# An antibody Fv against the DUF4258 domain-containing protein of Acidiferrobacter sp. SPIII_3

Target sequence: MDCSEVKFSGHAVQRMFERDIPKAAIMAIINNGEIIQHYPSGVSVLILGFAGNRPLHVVVARLPEGGTCLVVTTYVPDPQIWSDDYRSRRTP

Starting Fv, numbered sequentially along each chain: VH: EVQLVESGGGLVKPGGSLRLSCAASGYNFDDSELHWVRQAPGKGLEWIGYIFILIDYTHYNEKFKTRFTISVDKAKNSAYLQMNSLRAEDTAVYYCTRREFGKLEFTYWGQGTLVTVSS VL: DIQMTQSPSSLSASVGDRVTITCRASEDIERLLAWYQQKPGKVPKLLIYDAARLQTGVPSRFSGTGSGTDYTLTISSLQPEDVATYFCQQSKKAPETFGQGTKLEIK

Structure prediction before any mutation:
Amino acid sequence: MDCSEVKFSGHAVQRMFERDIPKAAIMAIINNGEIIQHYPSGVSVLILGFAGNRPLHVVVARLPEGGTCLVVTTYVPDPQIWSDDYRSRRTP
Amino acid sequence: EVQLVESGGGLVKPGGSLRLSCAASGYNFDDSELHWVRQAPGKGLEWIGYIFILIDYTHYNEKFKTRFTISVDKAKNSAYLQMNSLRAEDTAVYYCTRREFGKLEFTYWGQGTLVTVSS
Amino acid sequence: DIQMTQSPSSLSASVGDRVTITCRASEDIERLLAWYQQKPGKVPKLLIYDAARLQTGVPSRFSGTGSGTDYTLTISSLQPEDVATYFCQQSKKAPETFGQGTKLEIK
């Protein structure tokens, strides 16, 4: 994802603190991670990346007229919801 | 407890304007999307649009884009739907609904406010 | 726009019956589908998200399945409190769209 500036929402900072996710890991995932879902409005995406062996999902929004990206939230994908490669929701 | 309360509905003549309000409480207002959805009497649900409050970004169903405007007042924890050039077909119950970041479903709904557009 | 078509438009069933309601999307929605229950005079209530995930507090008699364009809501044993209109909703692409609804009644 190509961002000229990255900002973090208060929600994202709270989640990063609660889940022990360093800012550097999020920055690496934004730059090098895989976009696995586009949200319906087209302004935000779900990115898969890894901090070491730890899978992370990062929700990032981008303003269409700006180069600013906002980290909206982040979490460790729940293996009961997500496939073994963390890219797809499981079929029950 | 998350609560959403719509207000400002009523009777309006065709061609008129009305502003609906959605007062939010029980969560950090900035930390979500706020959507407007309507339901004509005896009909299904129709998505109008939303605001991504953190970045002041709106996106509309093209059907409404020229007549309806979504805005917020963060100090009042409130969202608004400004409706202009109203038509009889705009008669509906109008809901605001919150969508949590990273989710796709609408979990939290207000009680709705009725707008009647009639001569 | 992605069109969502529900079937049937209405149905009547007896307490204890297995009920199925279908929802077809005009294009692949990748299981990004939710089901809502709307009881008379009430607001919509989320039942199922991600095609098959049960929302917290929803009875286990409700289940969802499907992929691609074809999705099903099932009530395994109908209860009197299940009288409602049921809607599907896609979240693959804006504008987000709902099925026209299925009105469920008790015989």
């Amino acid at each position: 994802m190509d961002c000229s500036e990255v900002k973090f929402s208060g929600h994202a900072v709270q989640r990063m603190f609660e889940r022990d996710i360093p800012k550097a890991a999020i920055m690496a995932i934004i730059n090098n991670g895989e976009i696995i879902q586009h949200y319906p409005s087209g302004v935000s995406v779900l990115i898969l990346g890894f901090a070491g062996n730890r899978p992370l999902h990062v929700v990032v929004a981008r303003l269409p007229e700006g180069g600013t990206c906002l980290v909206v939230t982040t979490y460790v994908p729940d293996p009961q919801i997500w496939s073994d490669d963390y890219r797809s929701r499981r079929t029950p | 407890e998350v609560q959403l309360v719509e207000s400002g509905g009523g009777l309006v003549k065709p061609g008129g304007s009305l502003r609906l309000s959605c007062a939010a409480s029980g969560y950090n207002f900035d930390d979500s999307e706020l959507h407007w959805v309507r339901q004509a009497p005896g009909k299904g649900l129709e998505w109008i649009g939303y605001i991504f409050i953190l970045i002041d970004y709106t996106h509309y169903n093209e059907k409404f884009k020229t007549r309806f405007t979504i805005s917020v007042d963060k100090a009042k924890n409130s969202a608004y739907l400004q409706m202009n050039s109203l038509r009889a077909e705009d008669t509906a119950v109008y809901y605001c609904t919150r969508r949590e970041f990273g989710k796709l479903e609408f979990t939290y709904w207000g009680q709705g406010t009725l707008v009647t557009v009639s001569s | 726009d992605i069109q969502m078509t529900q079937s049937p438009s209405s149905l009547s069933a007896s307490v204890g019956d297995r009920v199925t309601i279908t929802c077809r999307a005009s294009e692949d929605i990748e299981r990004l589908l939710a089901w809502y229950q709307q009881k008379p005079g009430k607001v919509p209530k989320l039942l199922i998200y991600d095609a098959a995930r049960l929302q917290t507090g929803v009875p286990s008699r409700f289940s969802g399945t499907g992929s691609g364009t074809d999705y099903t809501l099932t009530i395994s044993s109908l209860q009197p409190e299940d009288v409602a209109t049921y809607f599907c909703q896609q979240s693959k692409k804006a504008p987000e769209t709902f099925g026209q609804g299925t009105k469920l009644e008790i015989k």

Every structure and binding outcome described here is a computational prediction, with no measurement behind it.

## CDR-H2, CDR-H3 and the flanking light chain

Round 1 tries VH L104I + VL D50E, and predicted binding is much weaker than for the starting design. VH L104 in CDR-H3 rests against target Y39 and P40, while VL D50 in CDR-L2 forms a salt bridge with target R89. Both edits preserve chemistry but alter shape or reach. The variant cannot be placed reliably, so its contacts are unknown.

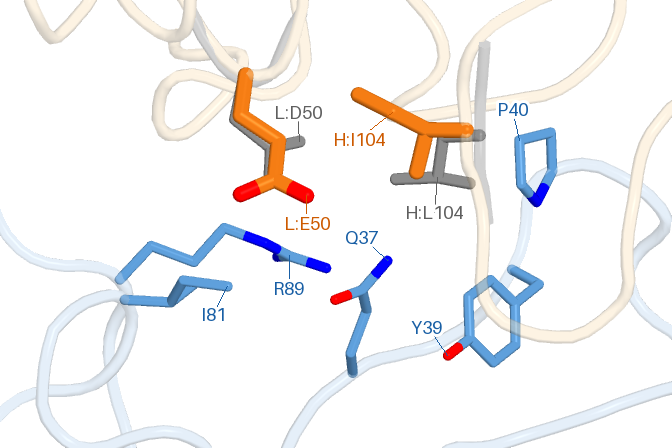
VH L104I + VL D50E near target Y39, P40 and R89, with old side chains gray, new ones orange and target residues blue. The close-ups each come from a single predicted structure, whose polar contacts are dashed; some don't hold up in repeat predictions, and the text doesn't count them.

In round 2, VH F52Y + VH L54D + VH H59T + VL R53H sharply decreases predicted affinity. VH F52 and L54 cover a hydrophobic patch of target A61, V72 and L70. VH H59 grazes target S41, and VL R53 hydrogen-bonds to the backbone of target Q80 and I81. No dependable structure emerges, though putting polar groups against that patch is plausibly costly.

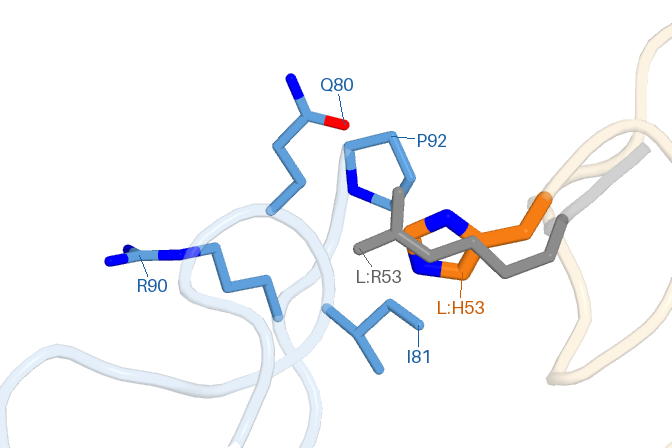
VL R53H beside target Q80 and I81.

Round 3, VH D31N + VH Y57W + VH K103R + VL S91K, is predicted to be very harmful. VH D31 touches target H11, and VH Y57 lies over target V43 and L63. VH K103 and VL S91 only brush target Y39 and P40, respectively. Crowding or added positive charge could be responsible, but the binding mode is too uncertain to tell.

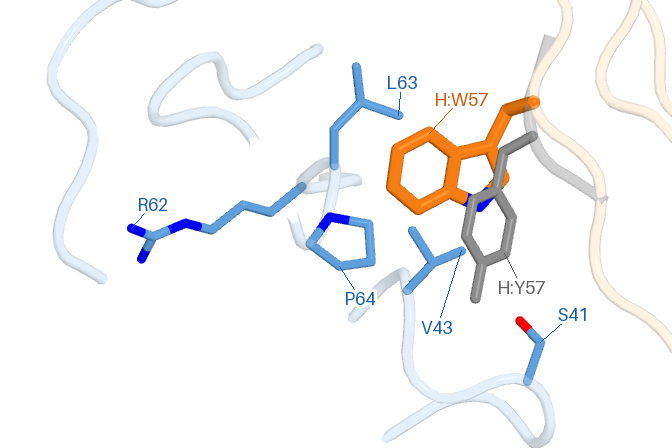
VH Y57W near target V43 and L63, with the variant laid onto the earlier design's pose.

With VH F52H + VH I55W + VH L104W + VL R31Y in round 4, predicted binding is weaker. VH W55 extends beyond target L63 to T68, C69 and L70, VH W104 adds target Q37 and H38, and VL Y31 hydrogen-bonds to target T91. VH H52, however, loses target A61 and scarcely reaches V72. The extra contacts may not compensate for a loosened hydrophobic patch.

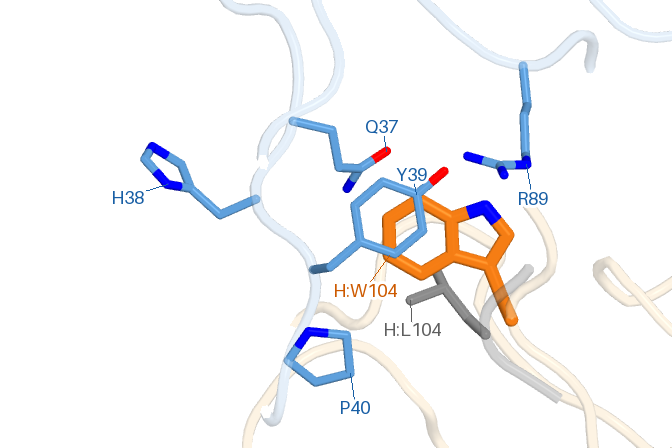
VH L104W alongside target Q37, H38, Y39 and P40.

Round 5 combines VH D31E + VH L104I, and predicted affinity falls steeply. VH E31 stays against target H11 and adds a hydrogen bond to its backbone. VH I104 loses target P40 and only skims Q37 and Y39. Together with round 1, this suggests that isoleucine, which branches nearer the backbone, fits here less well than leucine.

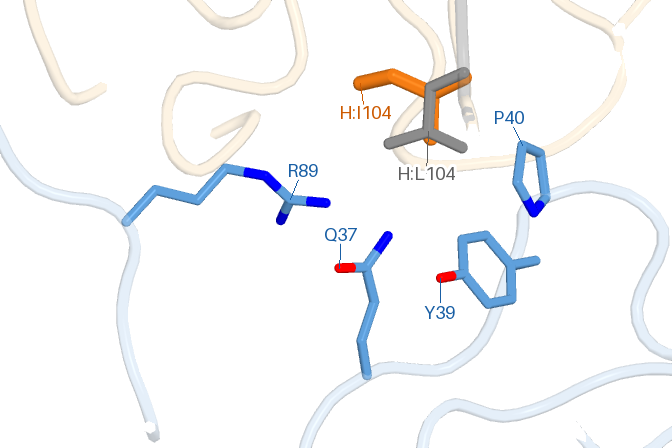
VH L104I near target Q37, Y39 and P40.

Predicted binding is weaker for round 6, VH Y50R + VL L32R. VH R50 still touches target S41 but lacks the tyrosine's hydrogen bond, although VH H59 gains one to that residue's backbone. VL R32 reaches target Q37 and the backbone of H38. It also puts positive charge where leucine brushed target R89, which may offset those gains.

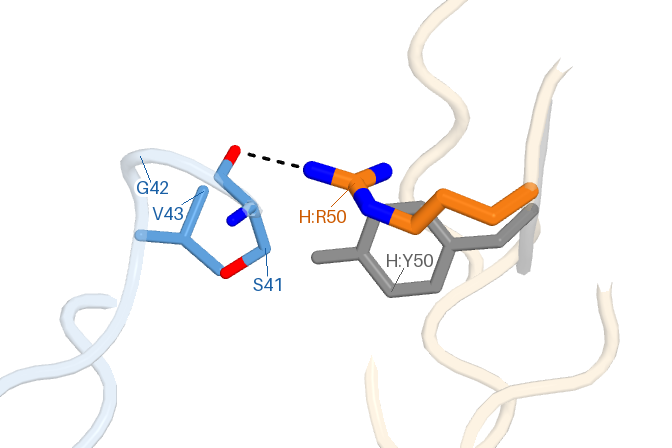
VH Y50R beside target S41 and V43.

Round 7's VH F52Y + VH R99F is predicted to be strongly harmful. The first edit adds a hydroxyl to the ring facing target A61 and V72. The second removes a charged CDR-H3 side chain that only grazes target P40. Without a trustworthy model of the complex, their effects cannot be separated.

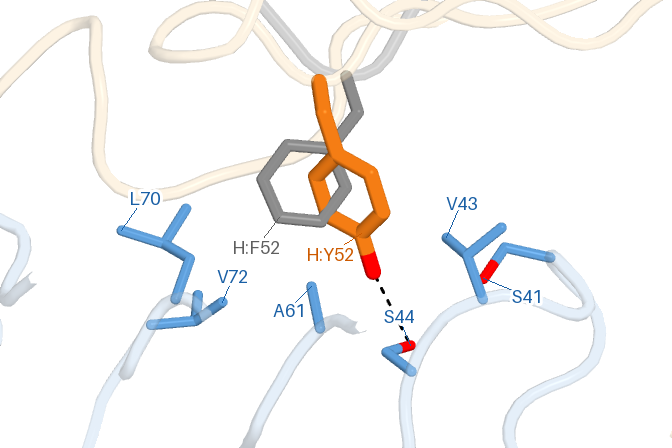
VH F52Y among target V43, A61, L70 and V72.

In round 8, VH F52Y + VL L32R decreases predicted affinity. VH Y52 leaves target A61 and V72 for V43, while VL R32 repeats its contacts with target Q37 and H38. The tyrosine and histidine variants all fare poorly, which hints that VH position 52 prefers a nonpolar ring, though neither edit is tried alone.

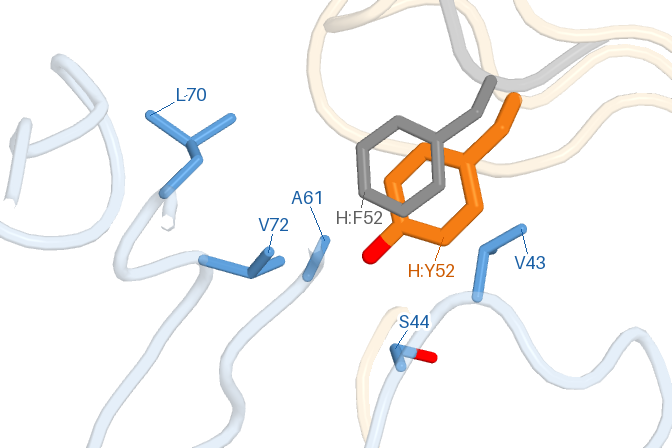
VH F52Y near target V43, A61 and V72.

## The target's C-terminal tail and the surrounding loops

Round 9 makes VH F101L + VL R31L, and predicted binding is stronger. VH L101 keeps target H11 and V72 but gives up T73. VL L31 moves from target T91 to R89 and P92, and removing the arginine may ease repulsion near target R89. Elsewhere, VH D31 gains a hydrogen bond to the backbone of target H11, VH L54 reaches target S9, and VL R53 loses its bond to target Q80. Both edits carry forward in the best design so far.

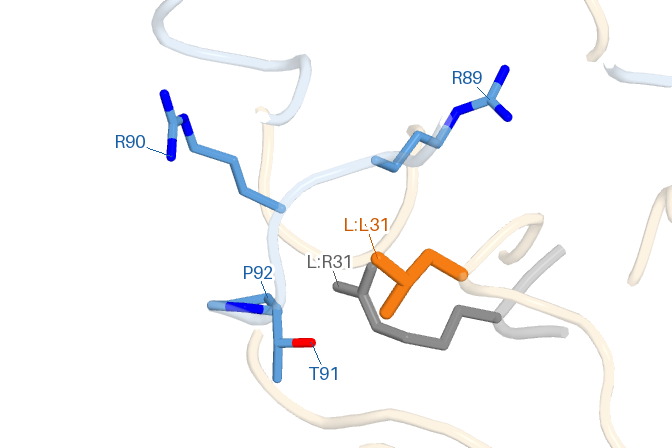
VL R31L against target R89, T91 and P92.

Against that design, round 10's VH I55G + VL K92E greatly decreases predicted affinity. Glycine removes the side chain covering target L63 and probably makes CDR-H2 more flexible. The VL edit reverses a charge at the fringe of target H38 and P40. The variant's placement is unreliable, leaving the cause open.

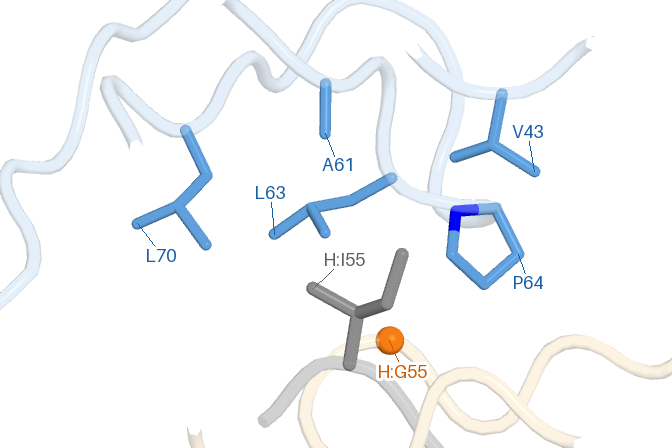
VH I55G near target L63 and L70.

Round 11, VL E30D + VL A94W, gives much weaker predicted binding. VL E30 only brushes target R89, whereas VL A94 in CDR-L3 sits directly against target P40. Tryptophan may be too large for that spot, but there is no credible structure to confirm a clash.

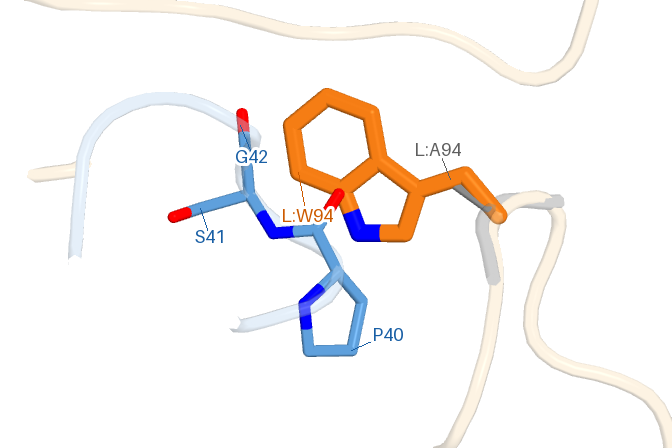
VL A94W beside target P40 and S41.

VH L54F + VL K92P, in round 12, is predicted to be very harmful. VH L54 lies against target S9 and L70, where a rigid ring may not fit. Proline could also distort CDR-L3 near target H38 and P40. The complex is not modelled well enough to check either idea.

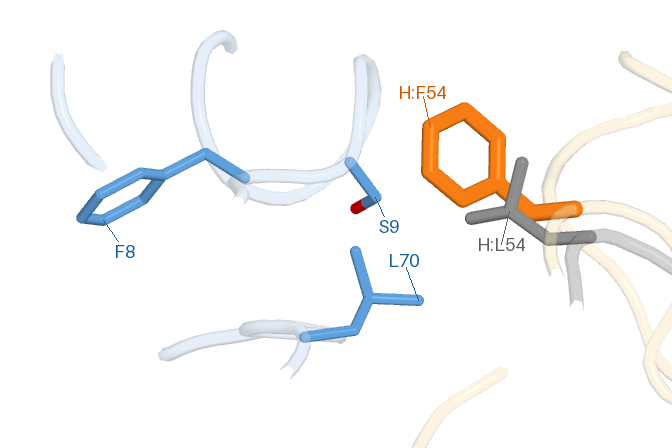
VH L54F near target S9 and L70.

## CDR-L1, CDR-L2 and their neighbours

Round 13 introduces VH S32A + VL R53F, and predicted affinity increases. VH position 32 makes no steady target contact before or after. VL F53 trades arginine's salt bridge with target D78 for nonpolar contact with Q80, while keeping I81. VH D31 loses its hydrogen bond to target H11, and VH L54 loses target S9. The ring may suit target I81 better, although an indirect effect of VH A32 remains possible. Both edits join the best design so far.

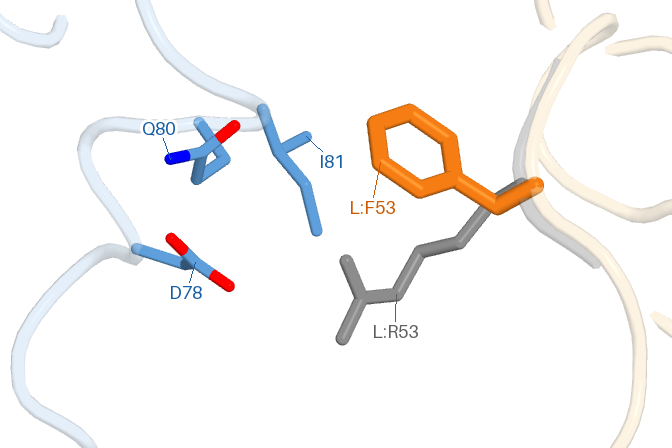
VL R53F beside target D78, Q80 and I81.

Round 14, VL E30S + VL S91H, is predicted to be harmless, with no clear gain. VL S30 loses a faint contact with target R89, and VL H91 grazes target P40 as the serine did. VL L31 and A94 lose packing against target P92 and P40, respectively, at no evident cost. The edits are not kept.

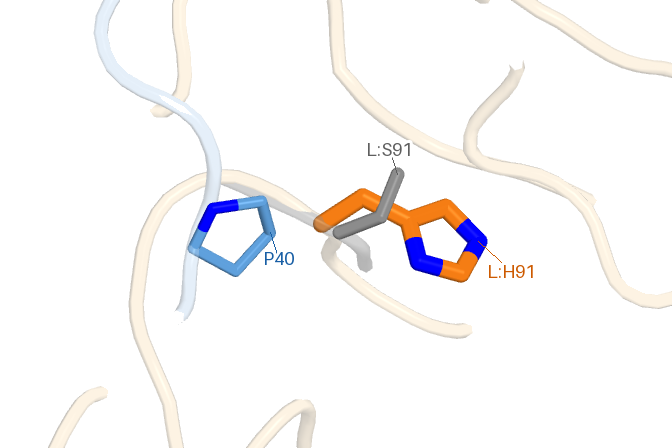
VL S91H near target P40.

In round 15, VH I53L + VH T58I + VL E30D + VL L32D makes predicted binding stronger. Neither VH position steadily touches the target. VL D32 replaces nonpolar contact with target R89 by a salt bridge, and the backbones of VL D30 and L31 hydrogen-bond to the same arginine. VL L31 shifts from target P92 to T91, VH L54 regains target S9, and VL A94 loses packing against target P40.

Charge complementarity is a likely contributor and fits the poor results with VL L32R, but no edit is isolated. Since VL E30D is tolerated here, VL A94W becomes the likelier problem in round 11. All four edits enter the best design so far.

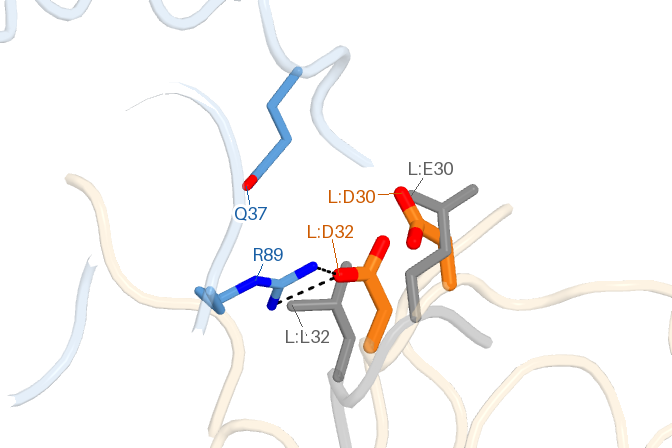
VL L32D + VL E30D near target Q37 and R89.

Round 16 tries VH I55L + VH G102A + VL Y49F + VL F53W, and predicted affinity drops sharply. VH I55 covers target L63, and the backbone of VH G102 hydrogen-bonds to target Y39. VL F53 rests on target I81, which framework residue VL Y49 just reaches. Alanine might disturb a turn that needs glycine, but the variant has no reliable structure, and the edits are not kept.

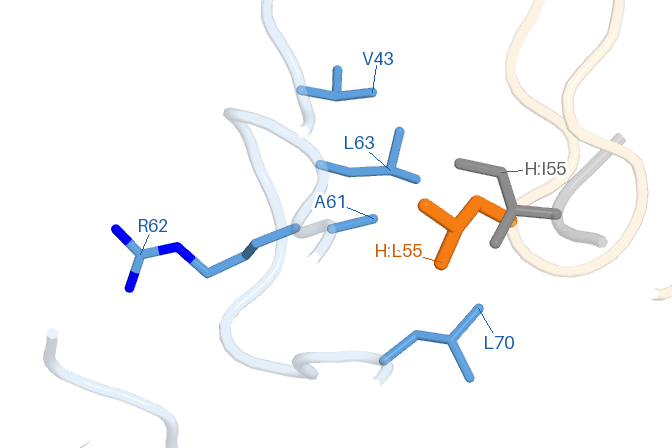
VH I55L near target V43, L63 and L70.

## The interface as a whole

The best design overall comes from round 15, with a confidently modelled interface and much stronger predicted binding than the start. It carries VH S32A + VH I53L + VH T58I + VH F101L and VL E30D + VL R31L + VL L32D + VL R53F.

Final sequence: VH: EVQLVESGGGLVKPGGSLRLSCAASGYNFDDAELHWVRQAPGKGLEWIGYIFLLIDYIHYNEKFKTRFTISVDKAKNSAYLQMNSLRAEDTAVYYCTRRELGKLEFTYWGQGTLVTVSS VL: DIQMTQSPSSLSASVGDRVTITCRASEDIDLDLAWYQQKPGKVPKLLIYDAAFLQTGVPSRFSGTGSGTDYTLTISSLQPEDVATYFCQQSKKAPETFGQGTKLEIK

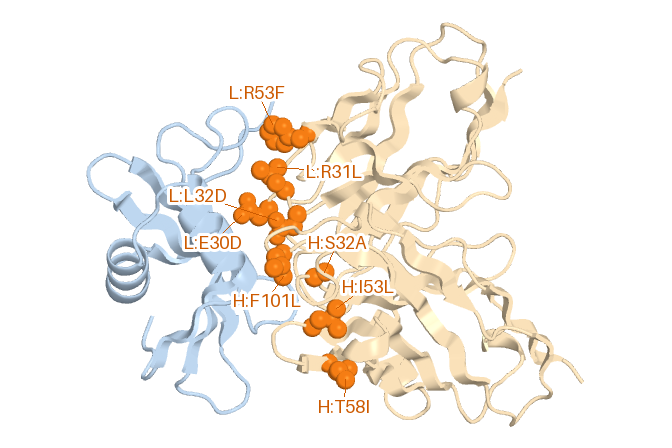
The final complex, with the target pale blue, the binder pale orange and side chains that differ from the start as orange spheres.

The predictions favor close-fitting hydrophobic side chains over target V43, L63, L70 and V72, supplied by VH F52, L54, I55, Y57 and L101. Along target Y39 to S41, they favor leucine at VH 104, a small residue at VL 94 and glycine at VH 102, with the latter two hydrogen-bonding through their backbones. The tyrosine at VH 50 adds a hydrogen bond to target S41.

On the light-chain side, they favor aspartates at VL 32 and 50 to pair with target R89, leucine at VL 31 against the tail, and phenylalanine at VL 53 over target I81.

They disfavor polar groups at VH 52 and 54, isoleucine at VH 104, bulk at VL 94 and positive charge near target R89. Even conservative substitutions deserve caution at established contacts. Because every round combines edits, these preferences remain inferences about individual positions.